Side-chain swaps in an antibody against the CBS domain of H(+)/Cl(-) exchange transporter 3

The target is from the CBS domain of rat H(+)/Cl(-) exchange transporter 3: MRPRRSDPPLAVLTQDNMTVDDIENMINETSYNGFPVIMSKESQRLVGFALRRDLTIAIESARKK

The first reference is the starting antibody Fv, with each chain numbered sequentially: VH: QVQLVQSGAEVKKPGASVKVSCKASGYNIIVHDLNWMRQAPGQGLEWMGWIIPVVGIITYADKFQGRVTFTLDTSISTAYMELSRLRSDDTAVYYCARRAYDENLSVYIDIWGQGTLVTVSS VL: DVVMTQSPLSLPVTLGQPASISCRSSQSLSKYYNPNALHWYLQKPGQSPQLLIYEVSNRFSGVPDRFSGSGSGTDFTLKISRVEAEDVGVYYCMQDLQLPFTFGQGTKLEIK

Backbone model:
């Protein structure tokens, strides 16, 4: 059961070291519909947004394997 | 105007590989998912896999795992699908298609490339 | 995998008459986080598929209001209130609830 309170600036995905577990934890710990994606923690350069719906689909597929 | 324009028809022999390109215009190719489908002559549509560019996730349908590779060159807004070890039942029209979200976060495949006929003949 | 089964597979229709196409999924397409992952496409002769209806019942931009979709769970229907000549082609339902995404077999609509 995820605890809850969330703060949008802290719910960010990072391209350079993102794992399936990292994505799954983000999904389970928040209720946001989308997540900003940055290039790295160092650059903080925004690349785009990833939708919770699509990440959930991808994670569920990966868990079946 | 949002478009996906694919490379031209190809004729290949069994055992060869084919690489189909899909060039996006009118939107940033990173923003939305890109899917690949194929359609054998007189048959239905078959999903081959997708890429979610913003997070670098690629998933291949099990049937194609090990024979298909998706790549993306963002500098020229072009995606590629390469299928190896071709056999005659790979003869099909191959499509790239954008799966996009709207302002209400509804998600659907809205734009298709024109299709690329790949013929594998012995 | 989610199997999508369409009926009928061949649908001859007189111009101006209604048409109805059924799509049944092997699993419910109603999930809490993704409630309506069922879409309808038309592939006109010699063309790529084009979106008609997304998320069960929403008409895509530019689609005439004679097209409507309905259903829930495992049973879905596309209706055309009055068939016109430009409606000829193959209709597909498609689910994007889970990977692999899957399509129905197609329903070929022809003018009789």
């Amino acid at each position: 059961m995820r605890p809850r309170r969330s703060d949008p600036p802290l719910a960010v995905l990072t391209q350079d070291n993102m794992t399936v577990d990292d994505i799954e934890n983000m999904i389970n710990e928040t209720s946001y519909n989308g997540f900003p994606v940055i290039m790295s923690k160092e650059s903080q350069r925004l690349v785009g947004f990833a939708l919770r719906r699509d990440l959930t689909i991808a994670i569920e597929s990966a868990r079946k394997k | 105007q949002v478009q996906l324009v694919q490379s031209g028809a190809e004729v290949k022999k069994p055992g060869a590989s084919v690489k189909v390109s899909c060039k996006a215009s009118g939107y940033n190719i990173i923003v939305h998912d890109l899917n690949w489908m194929r359609q054998a002559p007189g048959q239905g549509l078959e999903w081959m896999g997708w890429i979610i560019p913003v997070v670098g996730i690629i998933t291949y349908a099990d049937k194609f795992q090990g024979r298909v590779t998706f790549t993306l060159d963002t500098s020229i807004s072009t995606a590629y699908m390469e299928l190896s070890r071709l056999r005659s039942d790979d003869t099909a029209v191959y499509y790239c298609a954008r799966r996009a979200y709207d302002e209400n976060l509804s998600v659907y495949i809205d734009i298709w490339g024109q299709g690329t006929l790949v013929t594998v003949s012995s | 995998d989610v199997v999508m089964t369409q009926s009928p597979l061949s649908l001859p229709v007189t111009l101006g008459q209604p048409a109805s196409i059924s799509c049944r999924s092997s699993q419910s397409l109603s999930k809490y986080y993704n409630p309506n992952a069922l879409h309808w496409y038309l592939q006109k002769p010699g063309q790529s598929p084009q979106l008609l209806i997304y998320e069960v019942s929403n008409r895509f931009s530019g689609v005439p209001d004679r097209f409507s979709g309905s259903g829930s769970g495992t049973d879905f229907t596309l209706k055309i209130s009055r068939v016109e000549a430009e409606d000829v082609g193959v209709y597909y339902c498609m689910q994007d609830l889970q990977l692999p995404f899957t399509f129905g077999q197609g329903t070929k609509l022809e003018i009789k």

All structures and outcomes here are computed predictions, not measurements, and real binding may differ.

The first candidate, light D96Y in CDR-L3, is predicted to perform on par with the reference and is not kept. The aspartate only grazes target Arg53 and Ile57, and the tyrosine only grazes the latter. The larger side chain finds little to hold, while contacts elsewhere are both gained and lost.

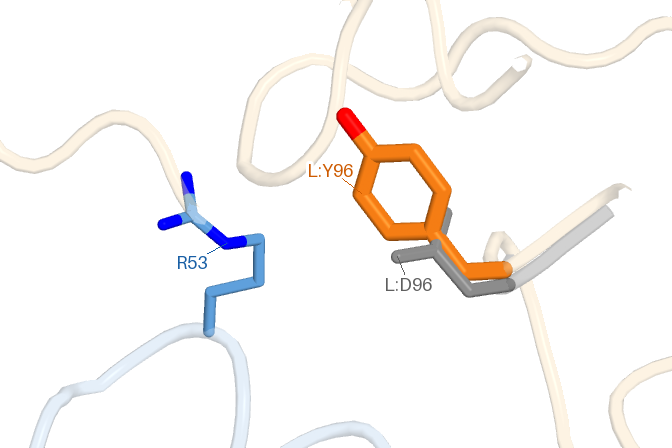
Light D96Y is shown near target Arg53, with the old side chain gray, the new one orange and the target blue. The close-ups each come from a single predicted structure, whose polar contacts are dashed; the text counts only contacts that most of the models share.

Heavy W50Y, in CDR-H2, sends predicted binding sharply downward. The tryptophan rests against target Asp54 and Ile57, both in a helix. With tyrosine, the antibody cannot be placed reliably on the target, which suggests that a smaller ring cannot replace the broad indole. Tryptophan stays.

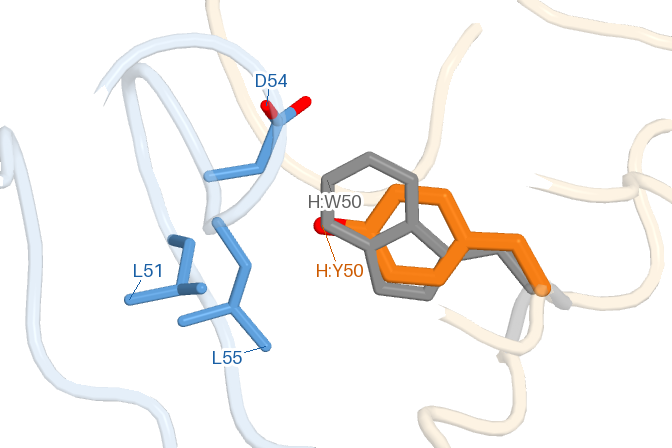
Heavy W50Y is shown with target Leu51, Asp54 and Leu55, the old binder laid onto the new pose.

Under heavy Y101I, in CDR-H3, predicted affinity holds steady. Both side chains lie against target Leu51, so a nonpolar surface seems sufficient here, with or without the ring and hydroxyl. The reference keeps its tyrosine.

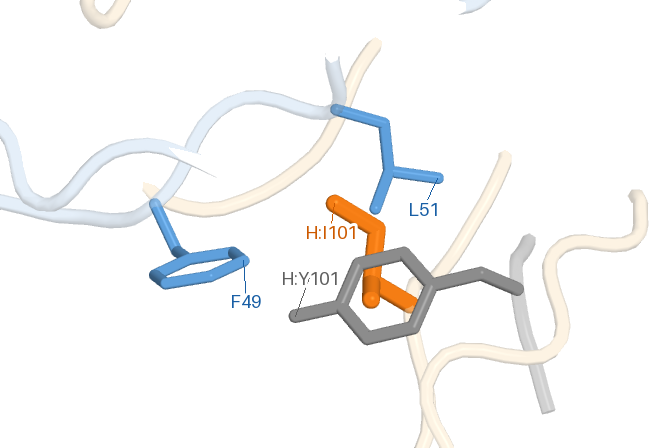
Heavy Y101I is shown with target Phe49 and Leu51.

The heavy D33K candidate, altered in CDR-H1, is predicted to outperform the reference and takes its place. The aspartate holds a negative charge close to target Asp54, whereas lysine lies against that residue and forms a salt bridge with it. Heavy Ile52 and Arg99 also settle against target Asp54. Replacing repulsion with attraction probably explains the gain.

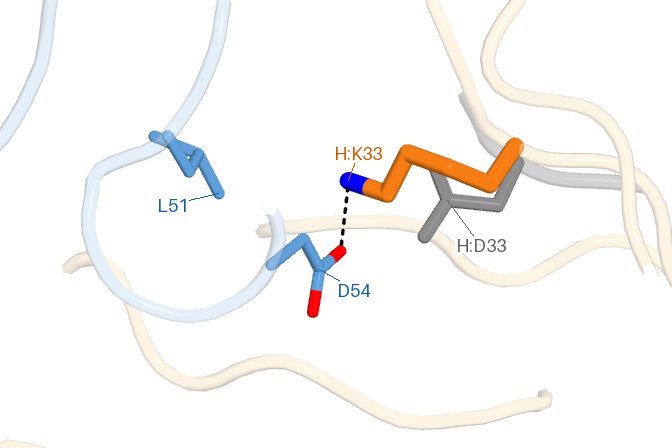
Heavy D33K is shown with target Leu51 and Asp54.

Light N34L, in CDR-L1, moves predicted binding in neither direction and is set aside. Asparagine and leucine both lean on target Arg53, whose long side chain can accommodate polar and nonpolar neighbours. The swap appears to exchange one adequate contact for another.

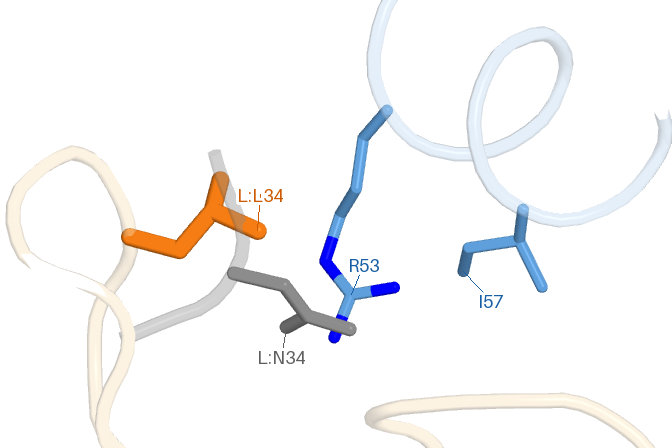
Light N34L is shown with target Arg53 and Ile57.

Under heavy K33R with light K31G/L97M, predicted affinity goes down, and none of the swaps is kept. Arginine preserves the salt bridge to target Asp54, and light Met97 in CDR-L3 skims target Ile57 as leucine does. Glycine in CDR-L1, however, removes the salt bridge from light Lys31 to target Glu60. That loss is a plausible cause, although the swaps are not tested separately.

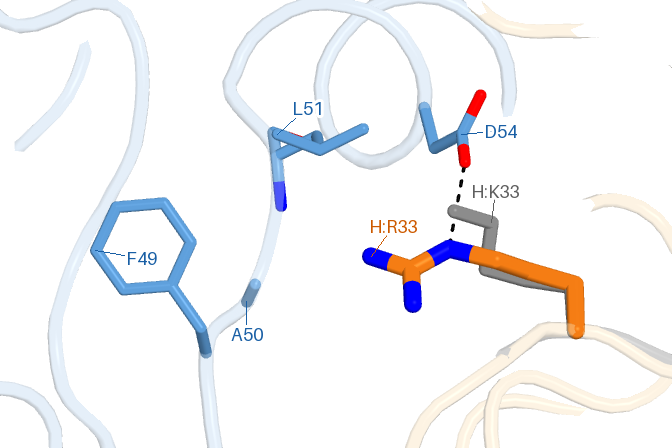
Heavy K33R is shown with target Phe49, Ala50, Leu51 and Asp54.

The candidate combining heavy V55I/S106G with light D96Y is predicted to perform far worse than the reference and is dropped. Beforehand, heavy Val55 in CDR-H2 touches target Met18, while heavy Ser106 in CDR-H3 and light Asp96 hardly reach the target. Afterward there is no dependable model of the complex, so contacts cannot identify the cause.

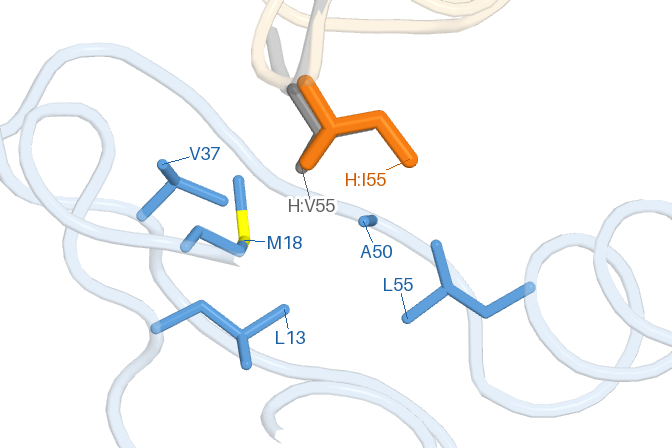
Heavy V55I is shown with target Leu13, Met18, Val37, Ala50 and Leu55.

Heavy Y101V/L105W with light N34Q drives predicted binding steeply downward and is discarded. In the reference, heavy Tyr101 meets target Leu51, heavy Leu105 meets target Asn33, and light Asn34 meets target Arg53. The candidate has no trustworthy bound arrangement. A bulky tryptophan may crowd CDR-H3, but either accompanying swap could contribute.

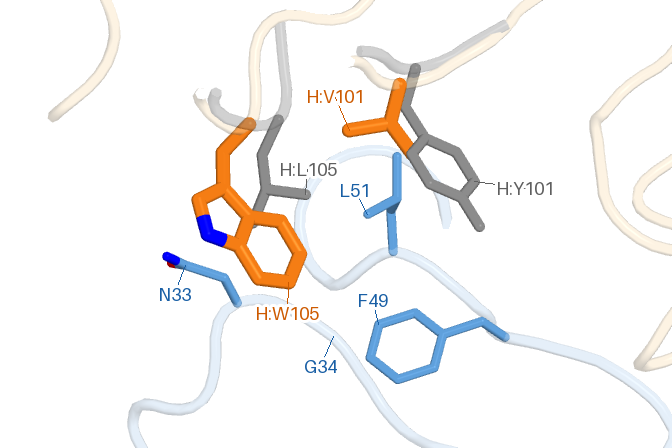
Heavy Y101V/L105W is shown with target Asn33, Gly34, Phe49 and Leu51.

Under heavy K33N/I57F with light Y33F, predicted affinity goes up, and this candidate becomes the reference. In CDR-H2, heavy Ile57 reaches only target Ala58, while phenylalanine extends across a nonpolar patch of target Val20, Ile23, Leu55 and Ala58. Heavy Asn33 trades the salt bridge to target Asp54 for a hydrogen bond, without restoring the original repulsion. Light Phe33 in CDR-L1 loses the tyrosine's hydrogen bond to target Arg52 but stays against target Arg53 and Thr56. Burial of the nonpolar patch is an attractive explanation, though the gain belongs to the swaps together.

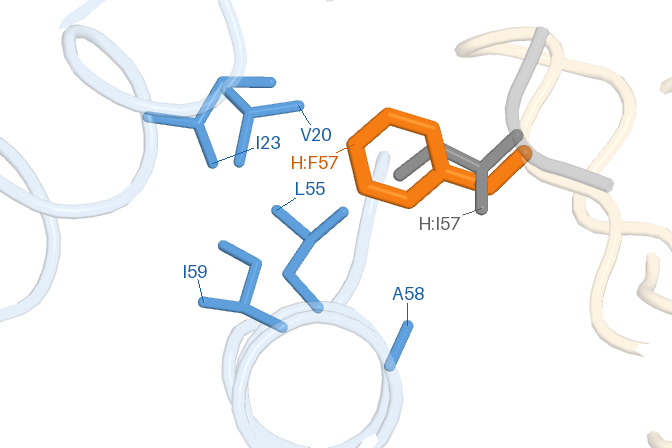
Heavy I57F is shown with target Val20, Ile23, Leu55, Ala58 and Ile59.

The heavy T59W candidate, altered in CDR-H2, is predicted to fare worse than the reference and is not kept. Threonine scarcely reaches target Ser61 and Lys65. Tryptophan presses against both, while heavy Val107 loses contact with target Leu51. Covering polar residues with a large ring may offer too little to repay that disturbance.

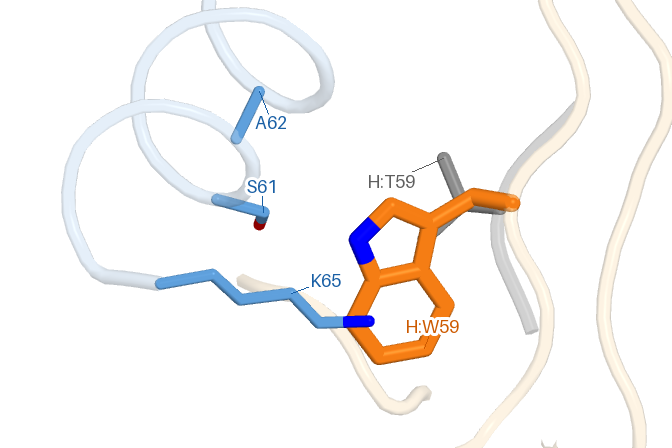
Heavy T59W is shown with target Ser61, Ala62 and Lys65.

Heavy S106G leaves predicted binding about level, and the reference stands. Serine makes only a glancing contact with target Arg53, and glycine makes no lasting contact. The serine hydroxyl therefore seems to contribute little.

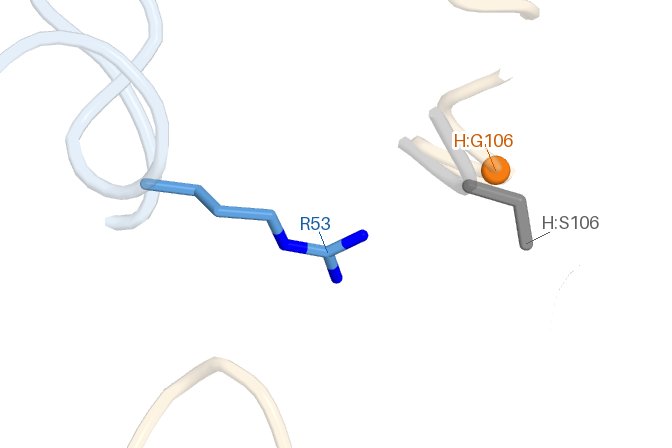
Heavy S106G is shown with target Arg53.

Under light D96Y, now applied to the current reference, predicted affinity again holds steady, and the swap is left out. Aspartate brushes target Ile57, and tyrosine brushes that residue and target Arg53. Since light D96Y and heavy S106G are each tolerated alone, their earlier failure alongside heavy V55I points toward that swap or the combination, although the reference has since changed.

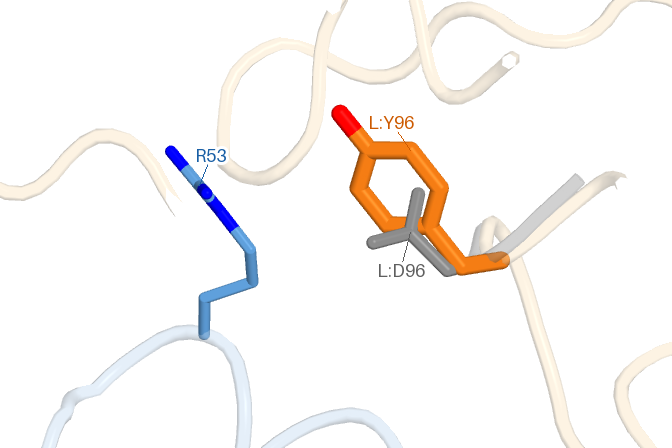
Light D96Y is shown with target Arg53.

The heavy F57D candidate is predicted to perform worse than the reference, so phenylalanine stays. Aspartate gives up target Val20, Ile23 and Leu55 and barely reaches target Ala58. A short, charged side chain is a poor partner for these hydrocarbon groups, and this single swap supports the idea that the ring contributes to the earlier gain.

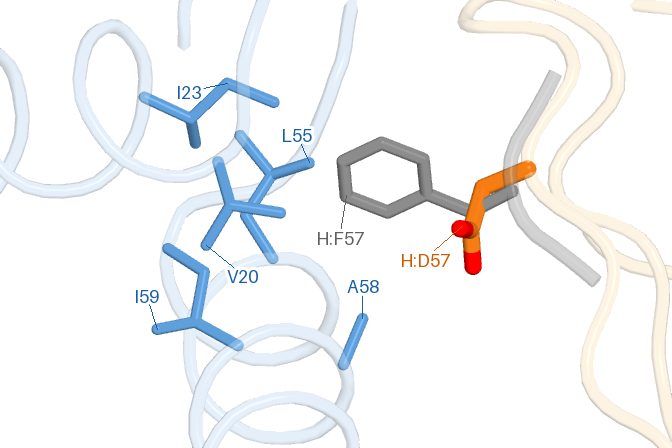
Heavy F57D is shown with target Val20, Ile23, Leu55, Ala58 and Ile59.

Heavy W50H turns predicted binding sharply downward and is rejected. Histidine loses the tryptophan's contacts with target Asp54 and Ile57 and merely grazes target Ala58. Heavy Arg99 also stops resting against target Asp54. With both tyrosine and histidine faring badly, the size and shape of the indole appear to matter more than aromatic character alone.

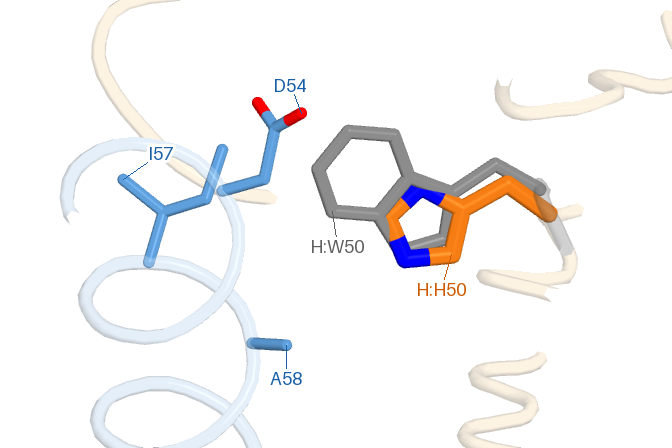
Heavy W50H is shown with target Asp54, Ile57 and Ala58.

Under light L99M, in CDR-L3, predicted affinity slips slightly, and leucine is retained. Methionine keeps the contacts with target Ile57 and Ser61 and adds target Ala58, but heavy Trp50, Val54 and Val55 each lose some packing. The longer side chain may gain its contact at the expense of CDR-H2.

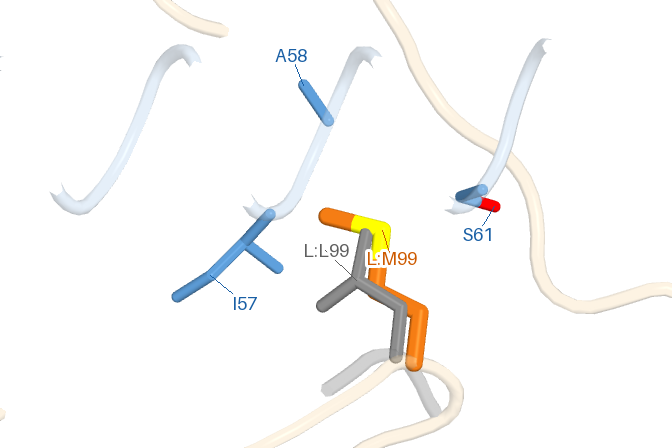
Light L99M is shown with target Ile57, Ala58 and Ser61.

The heavy S106K candidate is predicted to perform slightly better than the reference and replaces it. Serine grazes target Arg53, whereas lysine has no consistent target partner, so direct contact does not explain the gain. The effect may be indirect: heavy Leu105 takes over target Leu51 from heavy Val107, light Asn34 hydrogen bonds to target Arg53, and light Phe101 meets target Ile57, although other contacts are lost.

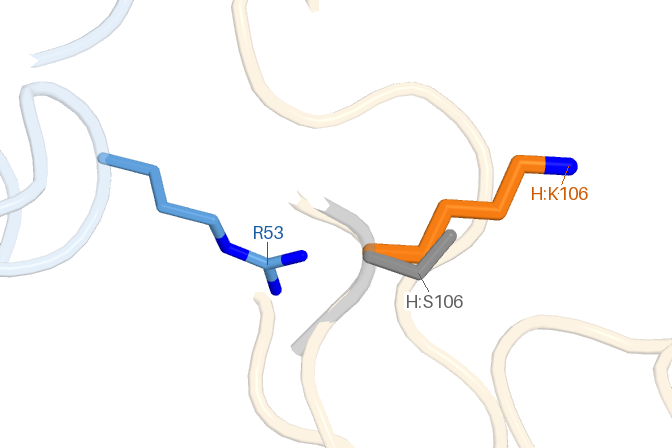
Heavy S106K is shown with target Arg53.

Heavy V54A/L105Q with light Q98W pushes predicted binding far downward and is not adopted. Heavy Val54 in CDR-H2 fits against target strand residues Val37, Gly48 and Ala50 and makes a backbone hydrogen bond to target Gln15. Alanine retains only target Val37. Heavy Leu105 covers target Asn33, Phe49 and Leu51, of which glutamine keeps only Leu51. In CDR-L3, light Trp98 loses the glutamine's faint contacts with target Ile57 and Lys64. Thinner packing on the strands is a likely cause, but no single swap can be blamed.

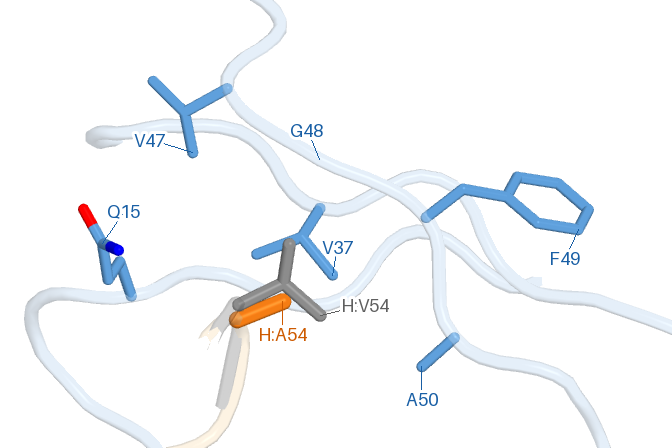
Heavy V54A is shown with target Gln15, Val37, Val47, Gly48, Phe49 and Ala50.

Under heavy N104S/K106S with light F33Y, predicted affinity goes down slightly, and the reference is unchanged. Heavy position 104 in CDR-H3 has no stable target contact either way, and heavy Ser106 again skims target Arg53. Light Tyr33 exchanges the phenylalanine's contact with target Arg52 for packing against target Thr56 and hydrogen bonds to target Glu60 and, through the backbone, Arg53. These bonds bring no net benefit in this combination. The decline is consistent with undoing heavy S106K, though the other swaps may share in it.

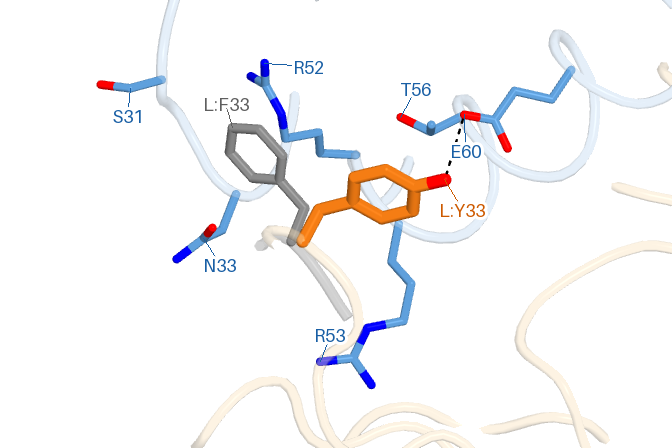
Light F33Y is shown with target Ser31, Asn33, Arg52, Arg53, Thr56 and Glu60.

The best design overall carries heavy D33N/I57F/S106K and light Y33F. It is predicted to bind far better than the starting antibody, with moderate confidence in the modelled interface.

Its sequence is: VH: QVQLVQSGAEVKKPGASVKVSCKASGYNIIVHNLNWMRQAPGQGLEWMGWIIPVVGFITYADKFQGRVTFTLDTSISTAYMELSRLRSDDTAVYYCARRAYDENLKVYIDIWGQGTLVTVSS VL: DVVMTQSPLSLPVTLGQPASISCRSSQSLSKYFNPNALHWYLQKPGQSPQLLIYEVSNRFSGVPDRFSGSGSGTDFTLKISRVEAEDVGVYYCMQDLQLPFTFGQGTKLEIK

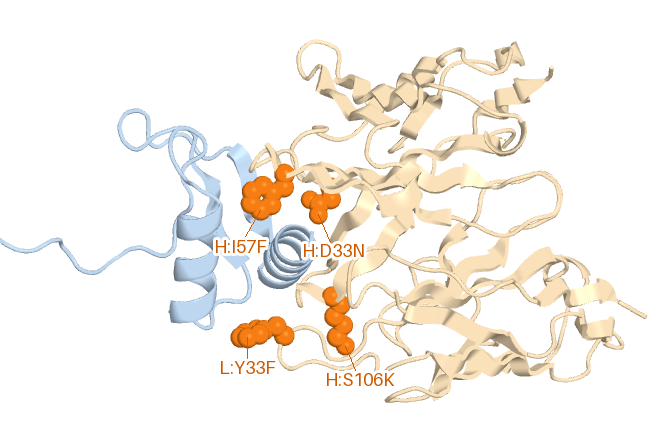
The whole complex is shown with the target pale blue, the binder pale orange and the side chains that differ from the start as orange spheres.

The predictions favor a binder that covers this target's nonpolar surfaces with its heavy chain. Heavy position 50 calls for tryptophan against target Asp54 and Ile57, and heavy position 57 for a large nonpolar group such as phenylalanine against target Val20, Ile23, Leu55 and Ile59. Heavy Val54, Val55 and Leu105 are best preserved, though the evidence comes only from combined swaps. Heavy position 101 accepts tyrosine or isoleucine against target Leu51, and light position 99 slightly prefers leucine to methionine.

Around this packing, the predictions favor complementary polar partners: asparagine or lysine at heavy position 33, together with heavy Arg99, for target Asp54; light Lys31 for target Glu60; and light Glu55, itself never swapped, for target Arg53. Lysine at heavy position 106 offers a small, apparently indirect advantage. The choices to avoid are aspartate at heavy position 33 or 57, a smaller ring at heavy position 50, and tryptophan at heavy position 59.